# Tuning a minibinder against a VapC family toxin

The target is a VapC family toxin from a type II toxin-antitoxin system of Alphaproteobacteria.

Target sequence: MMKAPLKGYLLDTVVLVWFINDDPKLSPTVARLIQNTDARVWVSAASAYELSFKYAKGLLPEAEPLVERFKQVKFVYQFEELAISTRAARLAATFERDNTTADPLRNMIAAQAMTEGLVLITVDDCEDLLGLEYLMVGQ

The starting binder is a helical miniprotein of 91 residues: MTREEKIQEALRELKLVVINVPLDHLKKAVKKVKKYLRELRQELADIKSGAVPEGELSIEELEELIAVTEAQLEYMKREYERRKREAERRQ

A model of the two together, with the target as the first chain:
Amino acid sequence: MMKAPLKGYLLDTVVLVWFINDDPKLSPTVARLIQNTDARVWVSAASAYELSFKYAKGLLPEAEPLVERFKQVKFVYQFEELAISTRAARLAATFERDNTTADPLRNMIAAQAMTEGLVLITVDDCEDLLGLEYLMVGQ
Amino acid sequence: MTREEKIQEALRELKLVVINVPLDHLKKAVKKVKKYLRELRQELADIKSGAVPEGELSIEELEELIAVTEAQLEYMKREYERRKREAERRQ
Repeated sequence: MMKAPLKGYLLDTVVLVWFINDDPKLSPTVARLIQNTDARVWVSAASAYELSFKYAKGLLPEAEPLVERFKQVKFVYQFEELAISTRAARLAATFERDNTTADPLRNMIAAQAMTEGLVLITVDDCEDLLGLEYLMVGQ
Repeated sequence: MTREEKIQEALRELKLVVINVPLDHLKKAVKKVKKYLRELRQELADIKSGAVPEGELSIEELEELIAVTEAQLEYMKREYERRKREAERRQ
């Protein structure tokens, strides 16, 4: 089926960074999907927080366009911003995805996709999250 | 700030992002911004006809946004055509 998802795609933070920087770790098939879709493409407030935090600490210099020029990046690519609802935040807190490492921002983004009915494009294997539609990319 | 000053500031900031946008991405971006502009123009027409009330932006603010967006789109189209011609000469 070539029909775009009804409510659109949500990009996780890593996919967003790879797409903006034209990083080959994002497969050409998925990059073309993001570039060419008529569906809405969403960027989470959780990603905005994560990128700003890591960039300020010098941990992710390639985030500069997303931190310093987000309005222009959003305009060029016509991305939409996704606020974190209390429903998504409460759902994210229930996830038991990895007993050895917890990443509350990744859980938040997955919960946003679930509560908003978006297809998540992510580097994570989300098989344990029943009801989440996702495309696993990268690595 | 005048409308022209707002346009020039928006173009300056846009150029900083567009310079790094790959040609194929820029082609699609032009199409997406054209669609956004059509949507803005339709919103303005609906408000002026009385079909819908003003939203978050007044009529004047929406007209200004349309003018800025038109300038941004024109710049992106010229930049795409410039880069396309440059790539063709190298073939």

The site spans the target helix running through R69, Q72, F75 and V76, and a neighboring patch around F19 and Q35. All structures and outcomes here are computed, not measured, and real binding may differ. Each mutant is compared with the template, the best design so far.

## V21F + H25L

Binder loop residue V21 grazes target V76 and Y77. H25, in helix 2, rests on target F19 and hydrogen-bonds to Q35 and Y77. Does V21F + H25L strengthen predicted binding?

Result: No, it weakens sharply, and the binder cannot be placed reliably. Leucine cannot make histidine's hydrogen bonds, and phenylalanine may crowd the loop.

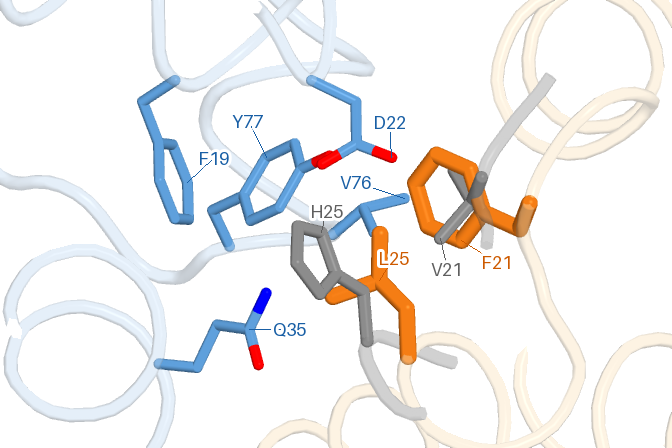
V21F + H25L near target F19, Q35, V76 and Y77, with old side chains gray, new ones orange and target residues blue. Throughout, dashed lines are the polar contacts of just the one model drawn; only those that persist from model to model count as bonds in the text.

## A29V + K32R

In binder helix 2, A29 touches target V76 and K32 touches target Q78. What's the verdict on A29V + K32R?

Result: Unfavorable, with much weaker predicted binding. Both contacts persist and arginine bonds to the target's V76 backbone, but binder H25, K28 and Y36 each lose a contact. Added bulk may shift the helix.

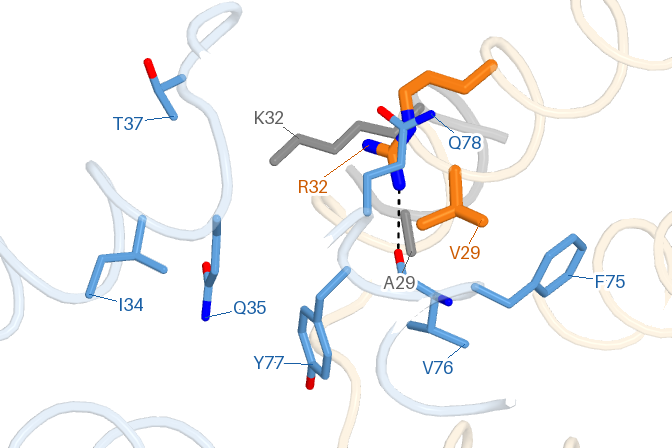
A29V + K32R near target V76 and Q78.

## V21A

This mutation trims binder V21, which brushes target V76 and Y77. Is V21A an upgrade or a downgrade?

Result: A large predicted downgrade, with no dependable binding arrangement. Valine's branched shape may support the loop more than its light contact suggests.

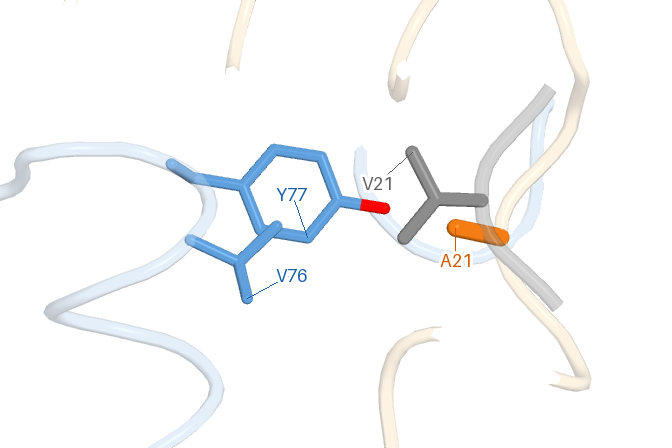
V21A near target V76 and Y77.

## L14Q

L14, in binder helix 1, lies against target F75. Does L14Q make the binder hold better?

Result: No, it is predicted to bind far worse. Glutamine only skims target Q72 and F75, and its polar tip probably suits the aromatic ring poorly.

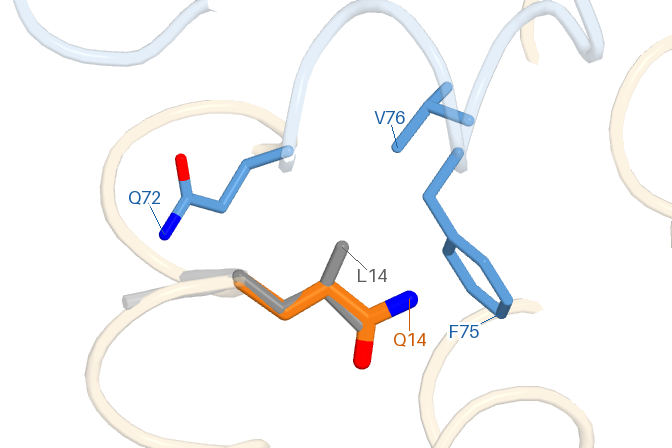
L14Q near target Q72 and F75.

## V17W + H25Q

V17, in binder helix 1, nestles against target R69, Q72 and V73, while binder H25 meets target F19, Q35 and Y77. Is binding lost with V17W + H25Q?

Result: Yes, predicted binding declines steeply, leaving the placement uncertain. Tryptophan may not fit, or histidine's ring may be missed.

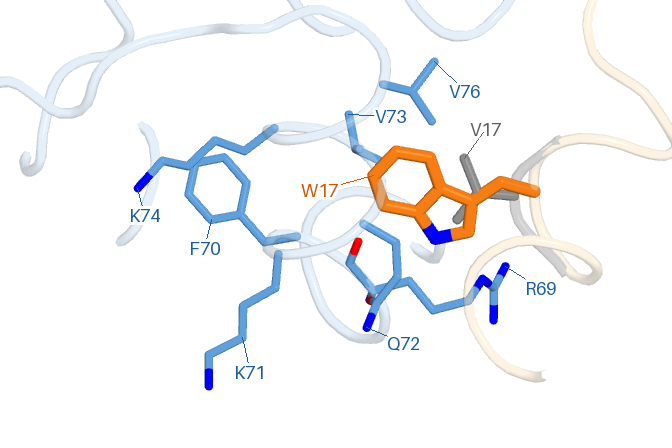
V17W, laid onto the template's pose, near target R69, Q72 and V73.

## H25D

Binder H25, which hydrogen-bonds to target Q35 and Y77, now changes alone. Does H25D bring stronger binding?

Result: No, predicted binding weakens greatly. Aspartate still touches target Q35 but loses F19 and both hydrogen bonds, suggesting that histidine's combination of ring and polar atoms matters.

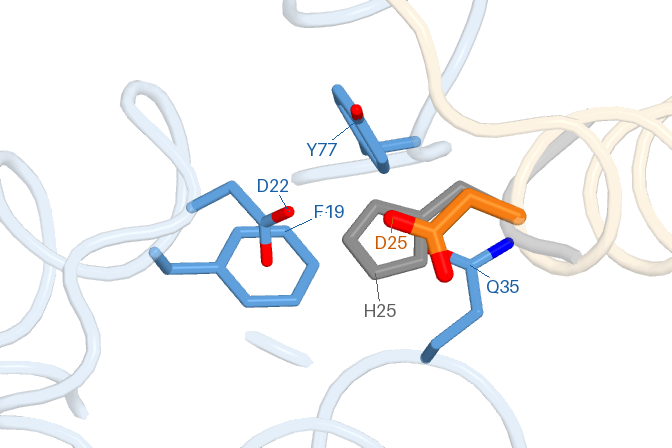
H25D near target F19, Q35 and Y77.

## E13S + P22I

E13, in binder helix 1, leans on target Q72, and binder loop residue P22 on target D22. What's the verdict on E13S + P22I?

Result: Unfavorable, with weaker predicted binding. Serine keeps its contact, while isoleucine hardly reaches target D22. Losing proline may loosen the loop, though either mutation could be responsible.

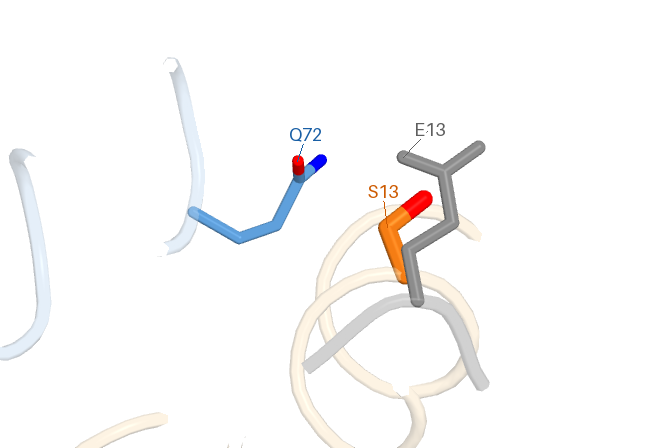
E13S near target Q72.

## E13R + M76K

Binder E13 touches target Q72, and M76, in binder helix 3, grazes target F75. Is E13R + M76K an upgrade or a downgrade?

Result: A major predicted downgrade, without a trustworthy placement. Added positive charge may be unwelcome along a target helix that already carries R69.

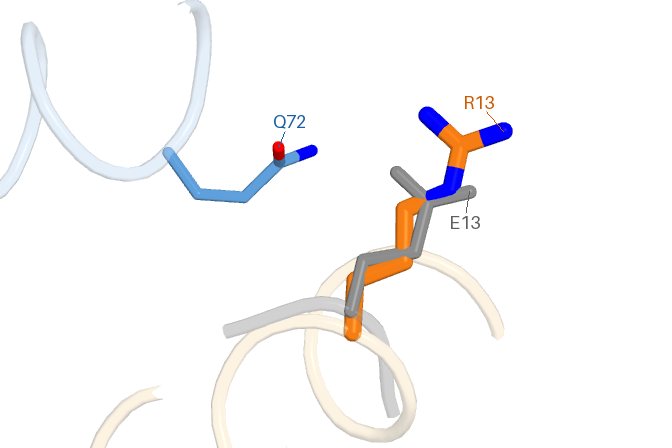
E13R, laid onto the template's pose, near target Q72.

## A29G

The methyl group of binder A29 sits against target V76. Does A29G improve binding?

Result: Yes, predicted binding goes up, and this mutant becomes the template. Glycine scarcely touches target V76, but binder V21 and M76 now settle against it, while binder K28 leaves target Q35. Removing the methyl probably permits a closer fit.

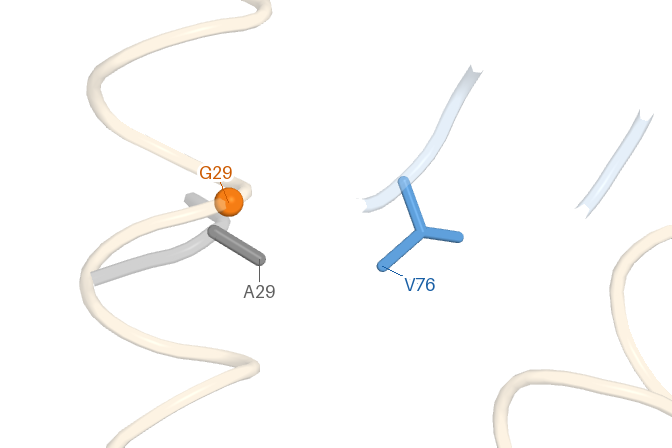
A29G near target V76.

## K32H + Y36W

Binder K32 touches target Q78, and Y36, a helical turn along, covers target F75 and Q78. Is binding lost with K32H + Y36W?

Result: Yes, predicted binding falls heavily. Histidine retains target Q78, but tryptophan touches only F75. The new rings may fit this edge poorly.

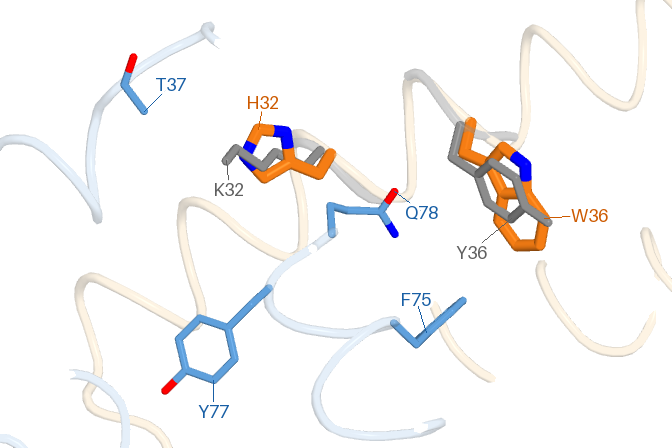
K32H + Y36W near target F75 and Q78.

## K28S + A51K

K28, in binder helix 2, bonds to the target's N36 backbone and forms a salt bridge with D38. Binder loop residue A51 has no lasting target contact. Does K28S + A51K strengthen binding?

Result: Yes, stronger binding is predicted, and both mutations join the template. Serine tucks against target Q35, and binder K32 gains hydrogen bonds to the target's I34 and Q35 backbone. A closer approach may outweigh the lost salt bridge. Binder K51 stays off the interface, but its contribution is not separated out.

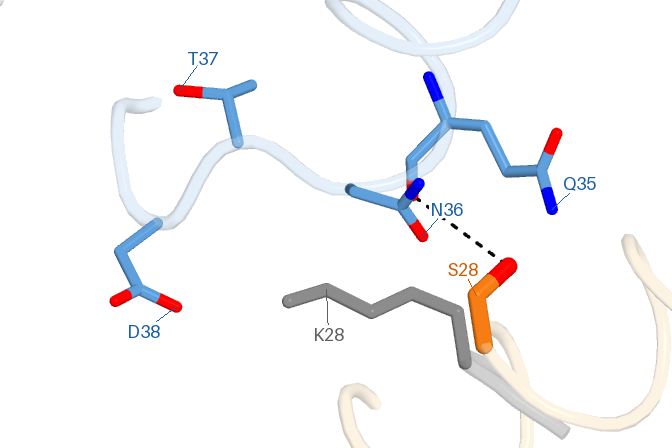
K28S near target Q35, N36 and D38.

## L14Y

Binder L14 provides a nonpolar contact with target F75. What's the verdict on L14Y?

Result: Unfavorable, with far weaker predicted binding. Tyrosine reaches target F75 and V76, but binder M76 loses both. Together with L14Q, this suggests that leucine's size and nonpolar character both count.

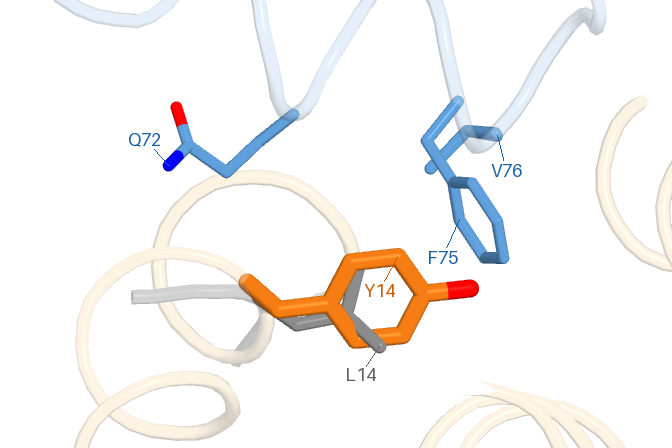
L14Y near target F75 and V76.

## K32P + K35L

Binder K32 bonds to the target backbone at I34 and Q35, while K35, also in binder helix 2, brushes target D38. Is K32P + K35L an upgrade or a downgrade?

Result: A large predicted downgrade, despite a new salt bridge from binder K31 to target D38. Proline touches target Q78 but loses the backbone bonds and may distort the helix. Leucine finds no consistent partner.

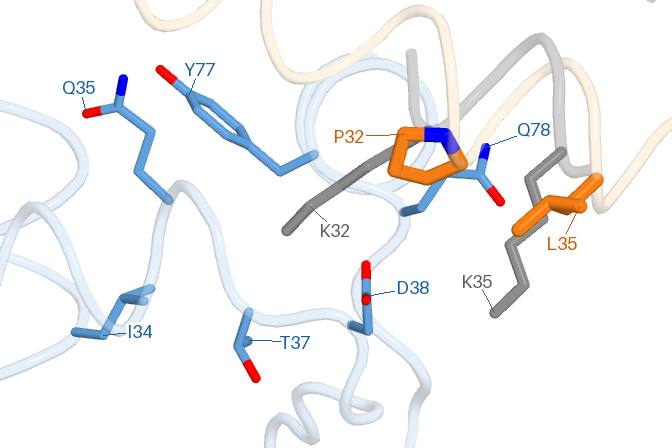
K32P + K35L near target I34, Q35, D38 and Q78.

## V21P

Binder V21 now rests on target V76. Does V21P make the binder hold better?

Result: No, it is predicted to bind much worse, with its position unresolved. Proline restricts the backbone and, like alanine, may fail to supply the shape this loop needs.

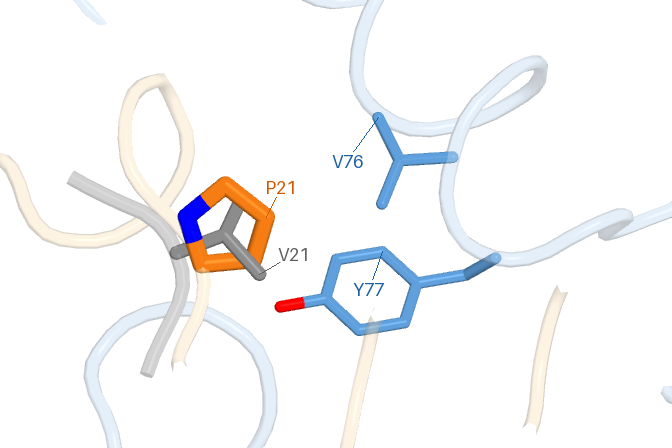
V21P near target V76 and Y77.

## E13F + T69L

Binder E13 now hydrogen-bonds to target Q72, and T69, in binder helix 3, touches target F75. Is binding lost with E13F + T69L?

Result: Yes, predicted binding drops sharply, and no convincing complex emerges. Phenylalanine cannot make that hydrogen bond, and leucine may add crowding.

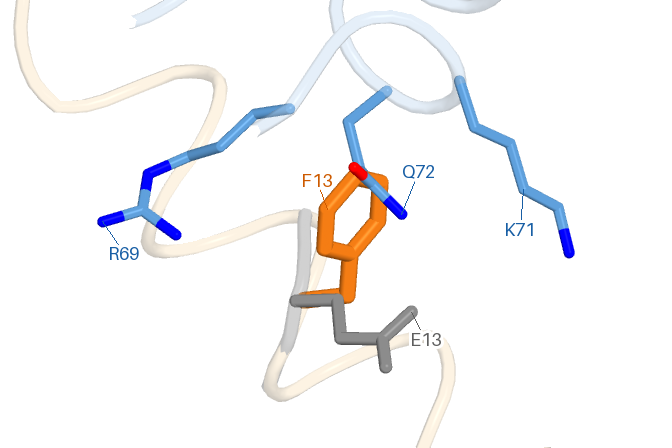
E13F, laid onto the template's pose, near target R69 and Q72.

## P22R + K32M

Binder P22 touches target D22, and binder K32 bonds to the target's I34 and Q35 backbone. Does P22R + K32M bring stronger binding?

Result: No, predicted binding weakens greatly. Arginine forms a salt bridge with target D22, and methionine meets target T37, Y77 and Q78. However, the backbone bonds vanish, as does binder H25's bond to target Y77, which probably costs more.

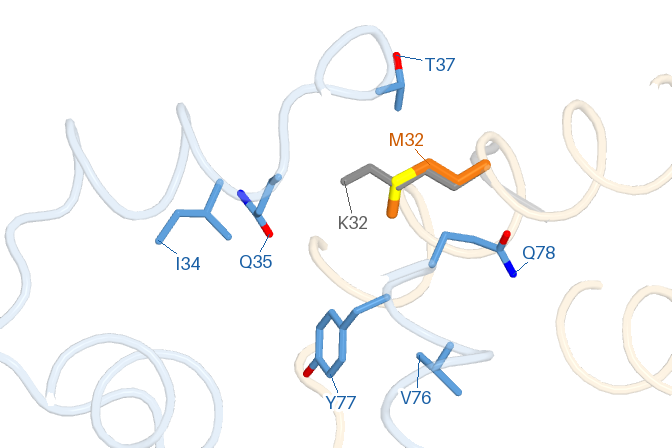
K32M near target I34, Q35, T37, Y77 and Q78.

## E13W

Binder E13, the hydrogen-bond partner of target Q72, now changes alone. What's the verdict on E13W?

Result: Unfavorable, with a steep predicted loss and no reliable placement. As with arginine and phenylalanine, a bulky replacement seems ill-suited here.

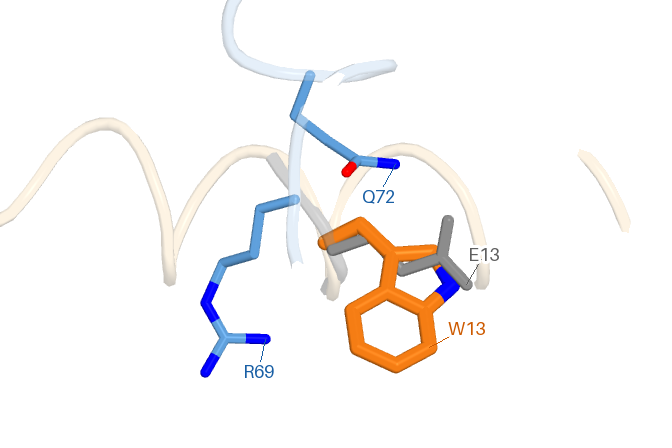
E13W, laid onto the template's pose, near target R69 and Q72.

## V18F + K31G

V18, in binder helix 1, skims target V76, while K31, in helix 2, has no regular target contact. Is V18F + K31G an upgrade or a downgrade?

Result: A large predicted downgrade. Glycine stays clear of the target. Phenylalanine presses on target V76, but binder V21 loses that contact and binder M76 loses target F75, suggesting crowding.

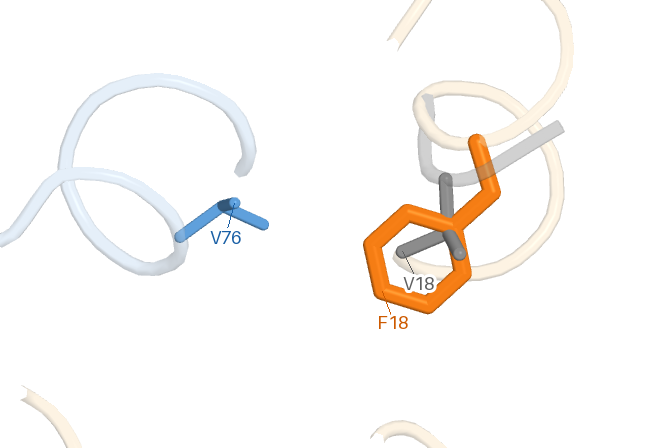
V18F near target V76.

## K31G + K35R

Binder K31 has no stable target partner, and binder K35 only brushes target D38. Does K31G + K35R improve binding?

Result: Yes, predicted binding goes up, and both mutations are kept. Arginine lies against target L6 and R40 and bonds to the T37 and A39 backbone, while glycine grazes target T37. Binder E39 gains a salt bridge with target R40, perhaps offsetting the repulsion between arginines. Binder K32 loses its bond to target Q35. The wider interface plausibly explains the gain, though neither mutation is tested alone.

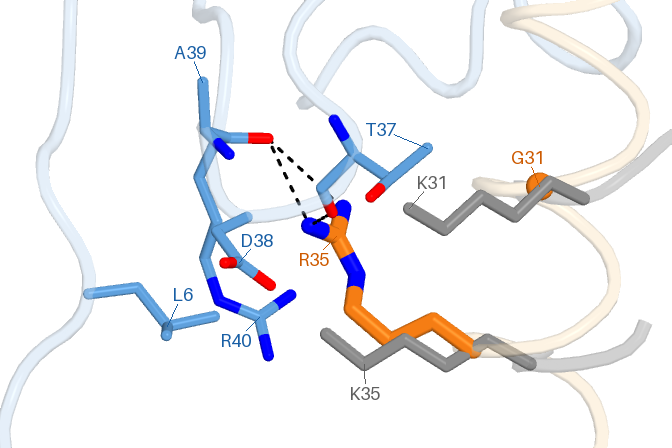
K31G + K35R near target L6, T37, A39 and R40.

## What this target wants

The best design carries K28S + A29G + K31G + K35R + A51K. Its modelled interface is confident, and its predicted binding is far better than at the start.

Final sequence: MTREEKIQEALRELKLVVINVPLDHLKSGVGKVKRYLRELRQELADIKSGKVPEGELSIEELEELIAVTEAQLEYMKREYERRKREAERRQ

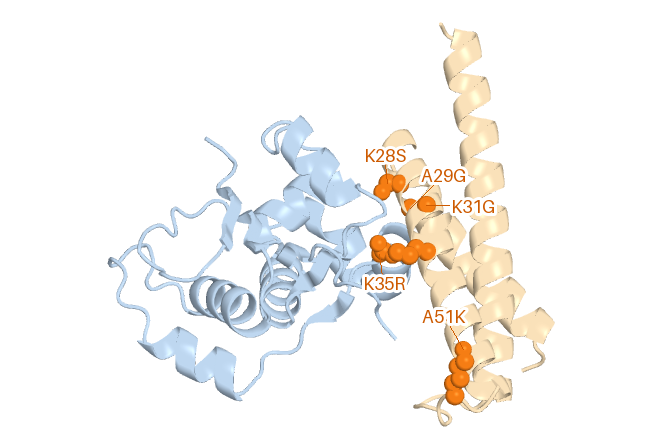
The final complex, with the target pale blue, the binder pale orange and changed side chains as orange spheres.

The predictions favor a snug, largely nonpolar cover over target V73, F75 and V76, supplied by binder L14, V17, V21, V33, Y36, T69 and M76. Around it, they favor binder E13 bonding to target Q72, and binder H25 bridging target F19, Q35 and Y77.

Along binder helix 2, they favor glycine at 29 and, on evidence from paired mutations, small residues at 28 and 31. Long hydrogen-bond donors, K32 and R35, reach the target backbone, with acidic binder E39 facing target R40.

They disfavor bulky aromatics at binder positions 13, 14, 17 and 18, replacing V21, P22, H25 or K32, and gaining one contact at the expense of its neighbors.